Engineer: The target is a DUF7673 family protein from an unclassified Thioalkalivibrio.

Target sequence: MNPATLEALNQLADAAESPTGQGRHVRLFLLGLFNGQEFPFDLTRLRVIDPDLQVAALRVLAFDMRSGTEIDHWISGGAERLARWVRLEIHSQP

Starting minibinder: MSPKEELKKVLPELFLDIPEEKEILEREEKGGDKGEDEERRRRRYRKIRFALKVLFFMLPQLQ

In silico complex, binder last:
């Protein structure tokens, strides 16, 4: 993974930790990349996040569609962070 | 560079690097067990379809 894409992924991961509406949108984006069948992503969420996060999402997306290695490998603490985000979203969904 | 101008620069470059469907299939068929190769291939297709949906969704925002 090149440095620009890694920086973009870490930016998204940091935003995903936020308890805000934007944080939830970013969390759901990353979960959708990792497990799109369980977490189908609503594309309209991209309209309401900051433009710098939109750029970051596109960079990571381009990498993810080519990579044989999942994003949890590249995120610091990735598997644990993704598992925590899954639990957060399961509890928040009806 | 503004985020909007950065988006205009990034999106076309991403489209240039999207592999064709048949190239993806050929690469994945080189794998090991056929069942596991088929699961990896299906996962790869879902990722590419998702990426294309996102890219086409974002294009209107660049106007």
């Amino acid at each position: 993974m090149n440095p620009a894409t890694l920086e973009a992924l870490n930016q998204l991961a940091d935003a995903a930790e936020s308890p805000t509406g934007q944080g939830r949108h970013v969390r759901l984006f990353l979960l959708g990349l990792f497990n799109g069948q369980e977490f189908p992503f609503d594309l309209t969420r991209l309209r309401v996040i900051d433009p710098d996060l939109q750029v970051a999402a596109l960079r990571v997306l381009a990498f993810d569609m080519r990579s044989g290695t999942e994003i949890d490998h590249w995120i610091s603490g990735g598997a644990e962070r993704l598992a925590r985000w899954v639990r957060l979203e399961i509890h928040s969904q009806p | 560079m503004s985020p909007k101008e950065e988006l205009k620069k990034v999106l076309p470059e991403l489209f240039l690097d999207i592999p064709e469907e048949k190239e993806i299939l050929e690469r994945e068929e080189k794998g090991g067990d056929k069942g596991e190769d088929e699961e990896r291939r299906r996962r790869r297709y879902r990722k590419i379809r998702f990426a294309l949906k996102v890219l086409f969704f974002m294009l209107p925002q660049l106007q």

Analyst: Every structure and change in binding here is computed, not measured.

Engineer: What does E21Q+F50H+Q61L do to the binder?

Analyst: It makes a poorer predicted binder, with no reliable placement. Binder Glu21 and Gln61 make little contact, but Phe50 sits against the target's Phe29, Leu33, Phe41 and Leu61. Polar histidine probably suits that greasy patch less.

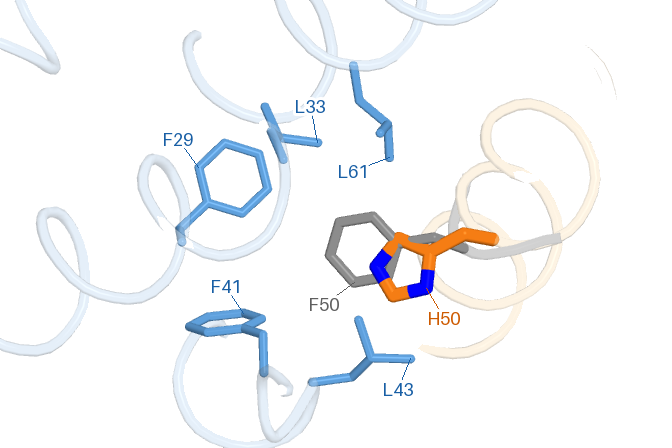
F50H by target Phe29, Leu33, Phe41 and Leu61, with the old side chain gray, the new orange and the target blue. In every panel, a dashed line is a polar contact in that particular model; a bond that most other predictions lack is treated as absent in the text.

Engineer: And R44E+R46S+K47F?

Analyst: Also a poorer predicted binder, its pose uncertain. The mutations remove binder Arg44's hydrogen bonds to the target backbone at Met65 and Arg66, Arg46's bond to target Gln37, and Lys47's salt bridges to target Asp64 and Glu70. Losing positive charge near those acids may hurt.

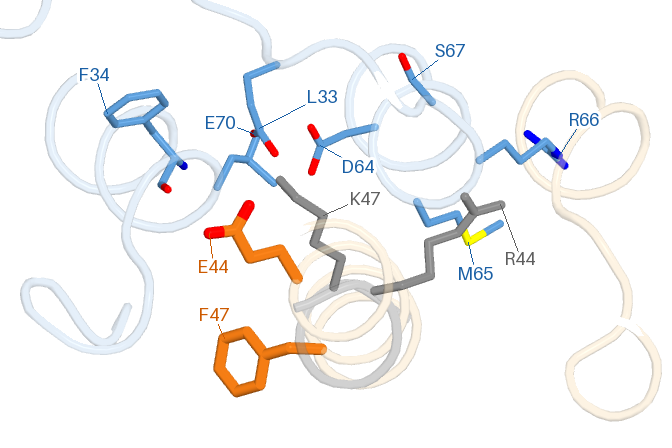
R44E and K47F, overlaid on the earlier pose, near target Asp64, Met65, Arg66 and Glu70.

Engineer: What about R44K+R46E?

Analyst: This variant is a poorer predicted binder and has no dependable pose. Lysine keeps binder position 44 positive with fewer hydrogen-bond donors, while glutamate reverses the charge beside target Gln37. Their effects can't be separated.

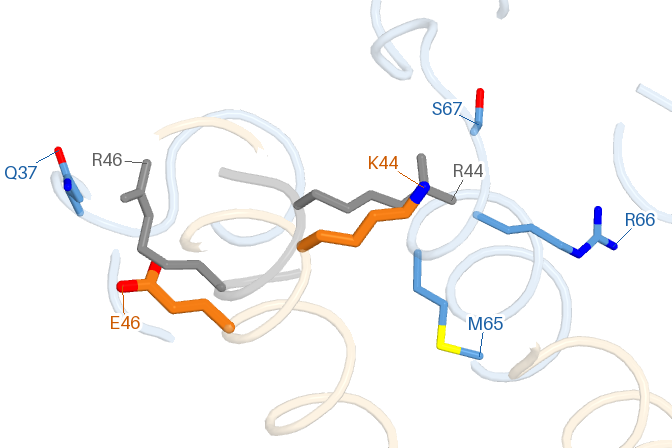
R44K and R46E with target Gln37, Met65 and Arg66.

Engineer: F50H+F57P?

Analyst: A poorer predicted binder, with no clear docking. Besides replacing binder Phe50, it removes the Phe57 ring from target Leu43, Thr44 and Arg47, and proline may distort the binder's second helix.

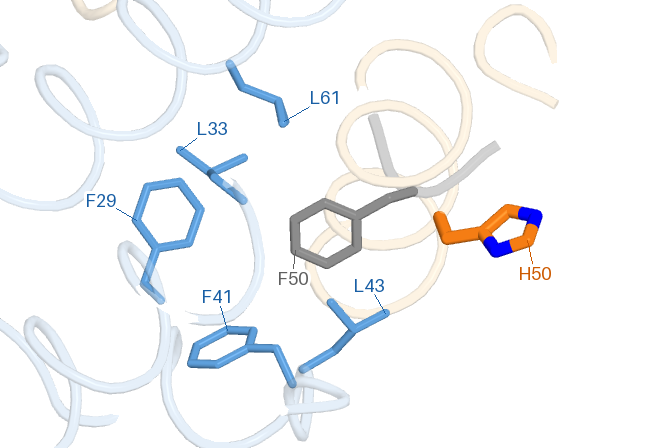
F50H, overlaid on the earlier pose, among target Phe29, Leu33, Phe41 and Leu61.

Engineer: How does R44M+K53R+M58Y fare?

Analyst: It is a poorer predicted binder, of uncertain placement. Binder Lys53 only grazes target Leu43. Methionine can't supply binder Arg44's hydrogen bonds, and tyrosine may be too bulky where Met58 meets target Leu46 and Gln54.

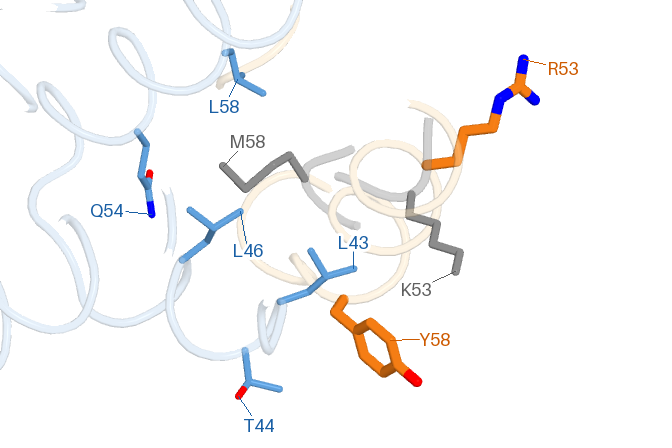
M58Y and K53R, overlaid on the earlier pose, near target Leu43, Leu46 and Gln54.

Engineer: And E6I+L14V+R43V?

Analyst: The result is a poorer predicted binder without a settled pose. Binder Glu6 and Arg43 form salt bridges to target Arg59 and Glu70 respectively, which nonpolar replacements cannot. Valine also has less reach than binder Leu14 toward target Leu58 and Ala62.

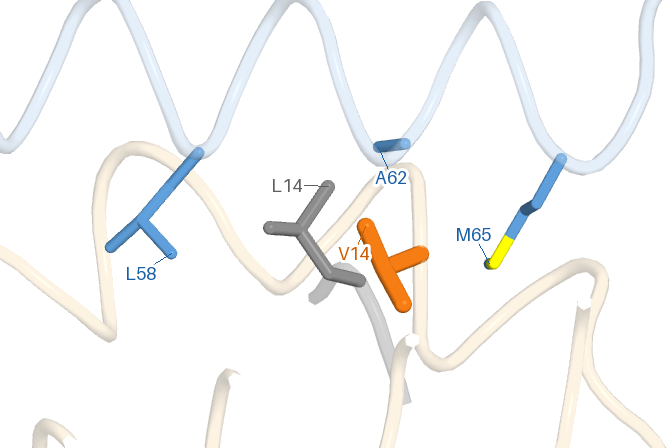
L14V beside target Leu58, Ala62 and Met65.

Engineer: What of I48M+V54L+F57L?

Analyst: A poorer predicted binder, not reliably placed. Binder Ile48 touches target Met65, while Val54 fits among target Leu43, Leu46 and Leu61, near Phe57 of the binder. All the replacements are hydrophobic, so shape probably matters too.

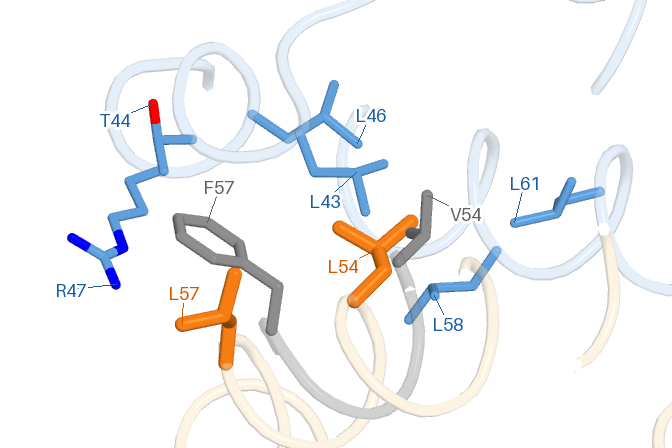
V54L and F57L with target Leu43, Leu46, Arg47 and Leu61.

Engineer: L7M+K47P+F50Y?

Analyst: That gives a poorer predicted binder with a doubtful pose. Proline removes binder Lys47's salt bridges and may kink the helix. Tyrosine brings a hydroxyl to the greasy patch, and methionine reshapes binder Leu7's contact with target Gln54, Val55 and Leu58.

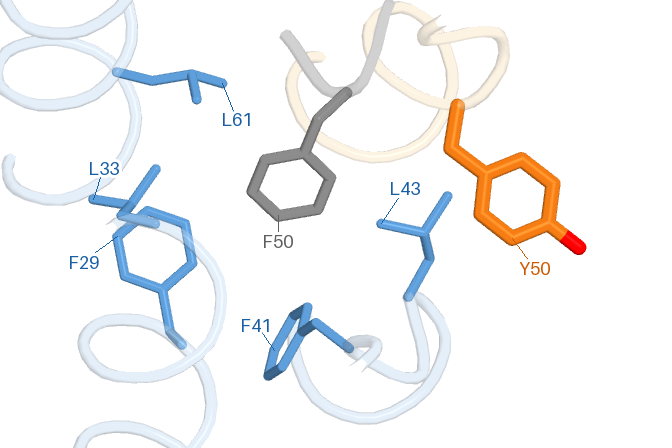
F50Y, overlaid on the earlier pose, among target Phe29, Leu33, Phe41 and Leu61.

Engineer: What happens with P12A+R44K+K53R?

Analyst: It is a far better predicted binder and becomes the running best. Binder Lys44 keeps the backbone bond to target Met65, though not Arg66, and Arg53 now rests against target Leu43, which binder Val54 leaves. Binder Leu14 and Glu21 gain contact with target Leu61 and Met65 respectively. Position 12 has no steady contact either way, but alanine may stabilize the first helix. The other two mutations have each appeared in a poorer variant, which points toward P12A without isolating it.

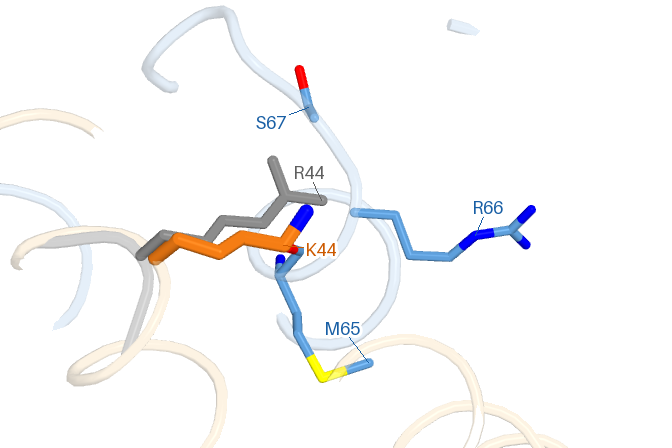
R44K beside target Met65, Arg66 and Ser67.

Engineer: On that design, P3L+E21L?

Analyst: A far poorer predicted binder. Binder Leu3 adds target Asp52 to the existing Pro51 contact, but Leu21 gives up glutamate's salt bridge to target Arg66. Binder Ile18 and Ile48 also lose target Met65, and Leu14 loses target Leu61, suggesting a looser fit.

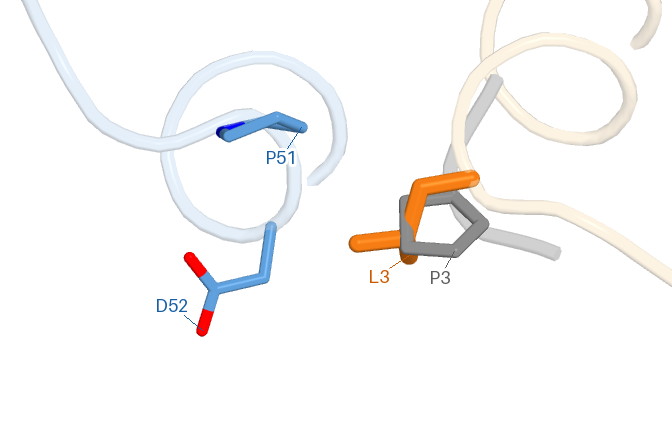
P3L beside target Pro51 and Asp52.

Engineer: And V10I+I18V+E21D?

Analyst: This too is a far poorer predicted binder, with no trustworthy pose. Isoleucine adds bulk where binder Val10 meets target Leu58 and Arg59. The shorter side chains at binder 18 and 21 may fall short of target Met65 and Arg66.

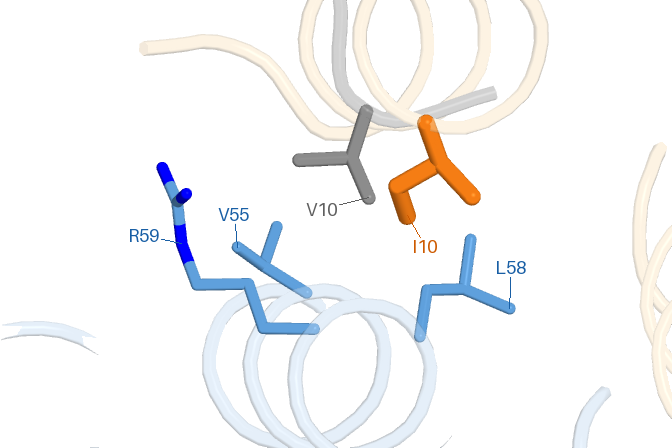
V10I, overlaid on the earlier pose, near target Val55, Leu58 and Arg59.

Engineer: R46Y+I48M+Q61E?

Analyst: The variant is a far poorer predicted binder, its docking unresolved. It replaces binder Arg46, which bonds to target Gln37, and swaps branched Ile48 for a flexible chain beside target Met65. Binder Gln61 only brushes target Arg47. The contacts single out no cause.

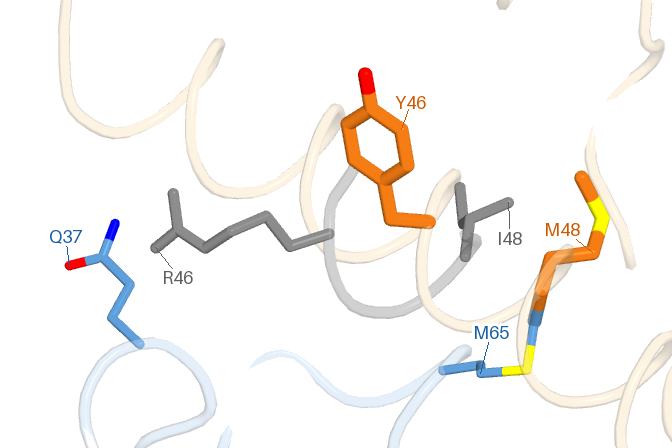
I48M and R46Y with target Gln37 and Met65.

Engineer: How about I18V+R46M+F57Y?

Analyst: Again a far poorer predicted binder, lacking a firm pose. It trims binder Ile18 beside target Met65, removes the group that bonds to target Gln37, and adds a hydroxyl that may fit badly around target Leu43, Thr44 and Arg47.

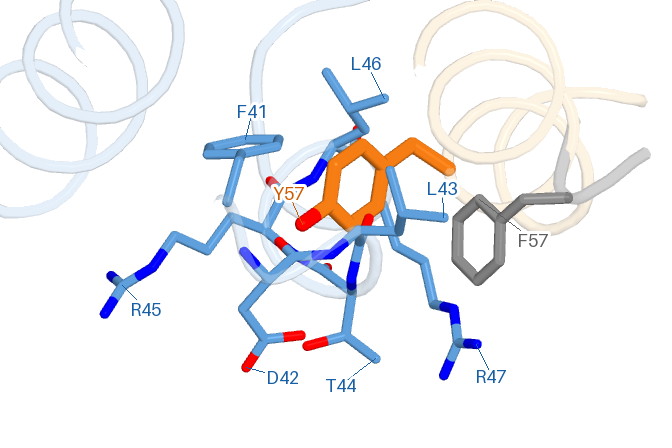
F57Y, overlaid on the earlier pose, near target Leu43, Thr44 and Arg47.

Engineer: K44W+V54W?

Analyst: A far poorer predicted binder, with placement unclear. Tryptophan probably overfills binder Val54's space against target Leu46 and Leu61, and at binder 44 it displaces the amine that bonds to target Met65's backbone.

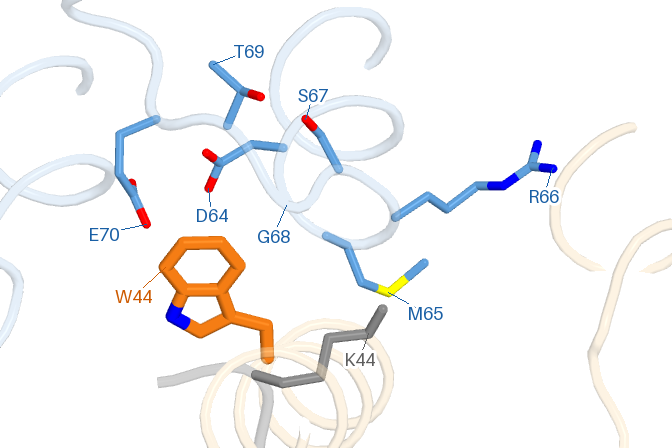
K44W, overlaid on the earlier pose, near target Asp64, Met65 and Arg66.

Engineer: And K44Y+K47N+F50L?

Analyst: It comes out a far poorer predicted binder, without a convincing pose. Both binder lysines go, including the partner of target Asp64 and Glu70. Leucine likely covers less of the greasy patch than binder Phe50.

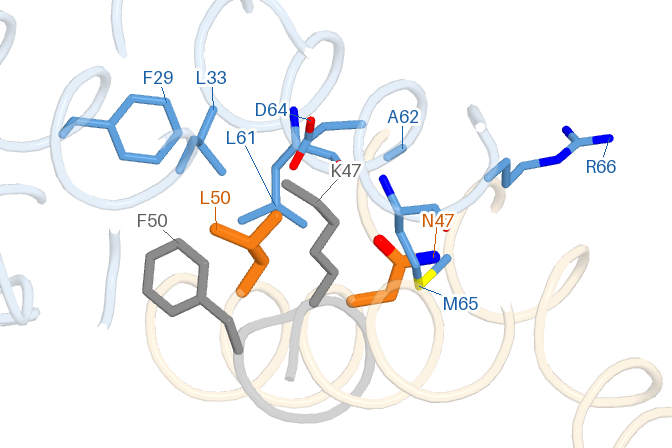
F50L and K47N, overlaid on the earlier pose, near target Phe29, Leu33, Leu61 and Asp64.

Engineer: What does F15A+R46E do?

Analyst: It yields a better predicted binder, the new running best. Binder Glu46 hardly reaches target Gln37, so arginine's hydrogen bond appears dispensable here. Binder Lys47 shifts its backbone bond from target Leu33 to Asp64, and binder Arg43 picks up Leu33. Position 15 has no steady contact before or after, so neither mutation earns sole credit. R44K and R46E, poorer together on the starting design, now coexist, so their surroundings seem to matter.

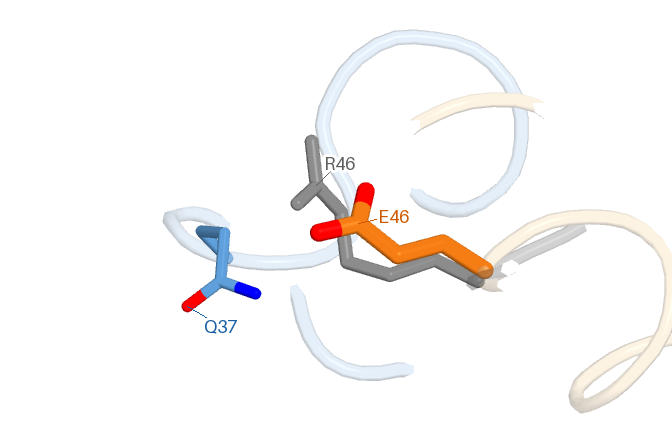
R46E beside target Gln37.

Engineer: From there, L7A+F57M?

Analyst: A far poorer predicted binder, with no secure pose. Alanine removes most of binder Leu7's surface against target Val55 and Leu58, and methionine lacks Phe57's flat ring. Hydrophobic contact probably suffers on both helices.

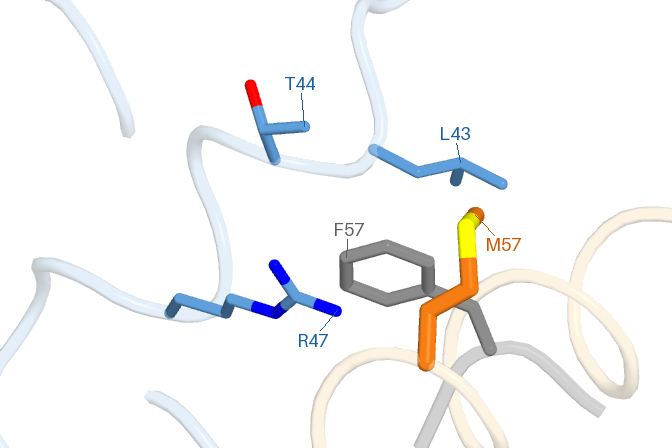
F57M, overlaid on the earlier pose, near target Leu43, Thr44 and Arg47.

Engineer: D17S+R43L+I48M?

Analyst: That is a far poorer predicted binder, and the pose shifts. None of the new side chains holds a steady contact. Binder Asp17 was marginal, but Arg43's bonds to the backbone of target Leu33 and Phe34 vanish, along with its salt bridge to target Glu70 and binder Ile48's contact with target Met65.

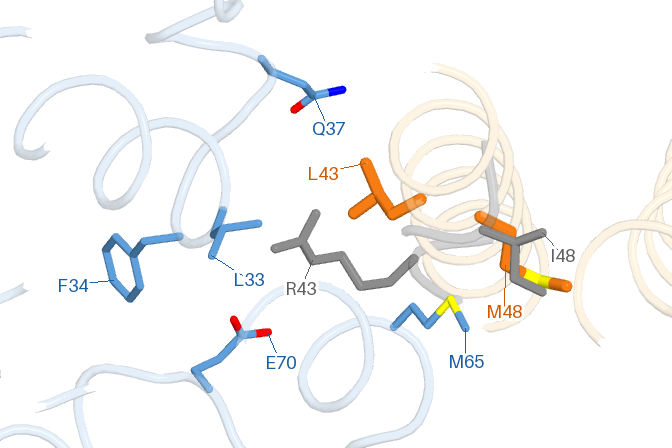
R43L and I48M with target Leu33, Phe34, Met65 and Glu70.

Engineer: And E21Q+L55N?

Analyst: It is a poorer predicted binder. Binder Gln21 touches target Met65 and Arg66 as glutamate does, and binder position 55 has no steady contact either way, so contacts don't explain it. Lost charge or a less stable helix might.

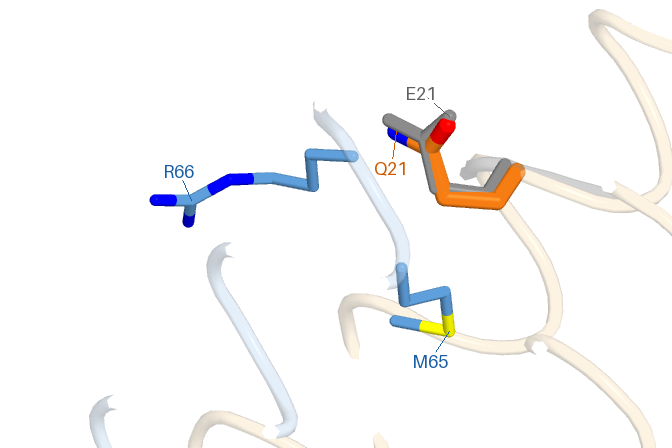
E21Q beside target Met65 and Arg66.

Engineer: Which design is best overall?

Analyst: The one carrying P12A+F15A+R44K+R46E+K53R, a far better predicted binder than the start, with a confidently modelled interface.

Its sequence: MSPKEELKKVLAELALDIPEEKEILEREEKGGDKGEDEERRRRKYEKIRFALRVLFFMLPQLQ

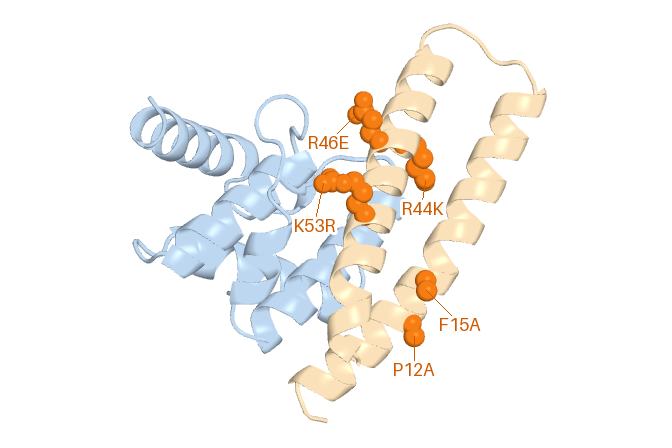
The final complex, target pale blue and binder pale orange, with side chains that differ from the start as orange spheres.

Engineer: What does this target want from a binder?

Analyst: The predictions favor a closely fitted hydrophobic face, though mutations always come in groups, so each preference is an inference. On the binder's second helix, Phe50 covers target Phe29, Leu33, Phe41 and Leu61, compact Val54 meets target Leu46, and Phe57 and Arg53 lie against target Leu43. On the first, Leu7, Val10 and Leu14 follow the target's helix from Val55 to Ala62. Binder Ile18 and Ile48 flank target Met65.

At the rim, they favor positive binder residues at 43 and 47 for target Asp64 and Glu70, lysine at 44 for target Met65's backbone, and glutamates at 6 and 21 near target Arg59 and Arg66. The best design also has alanines at binder 12 and 15, away from the contacts, and glutamate at 46. Avoid prolines in the middle of the helices, polar or resized replacements in the hydrophobic face, and loss of the charges facing target Asp64 and Glu70.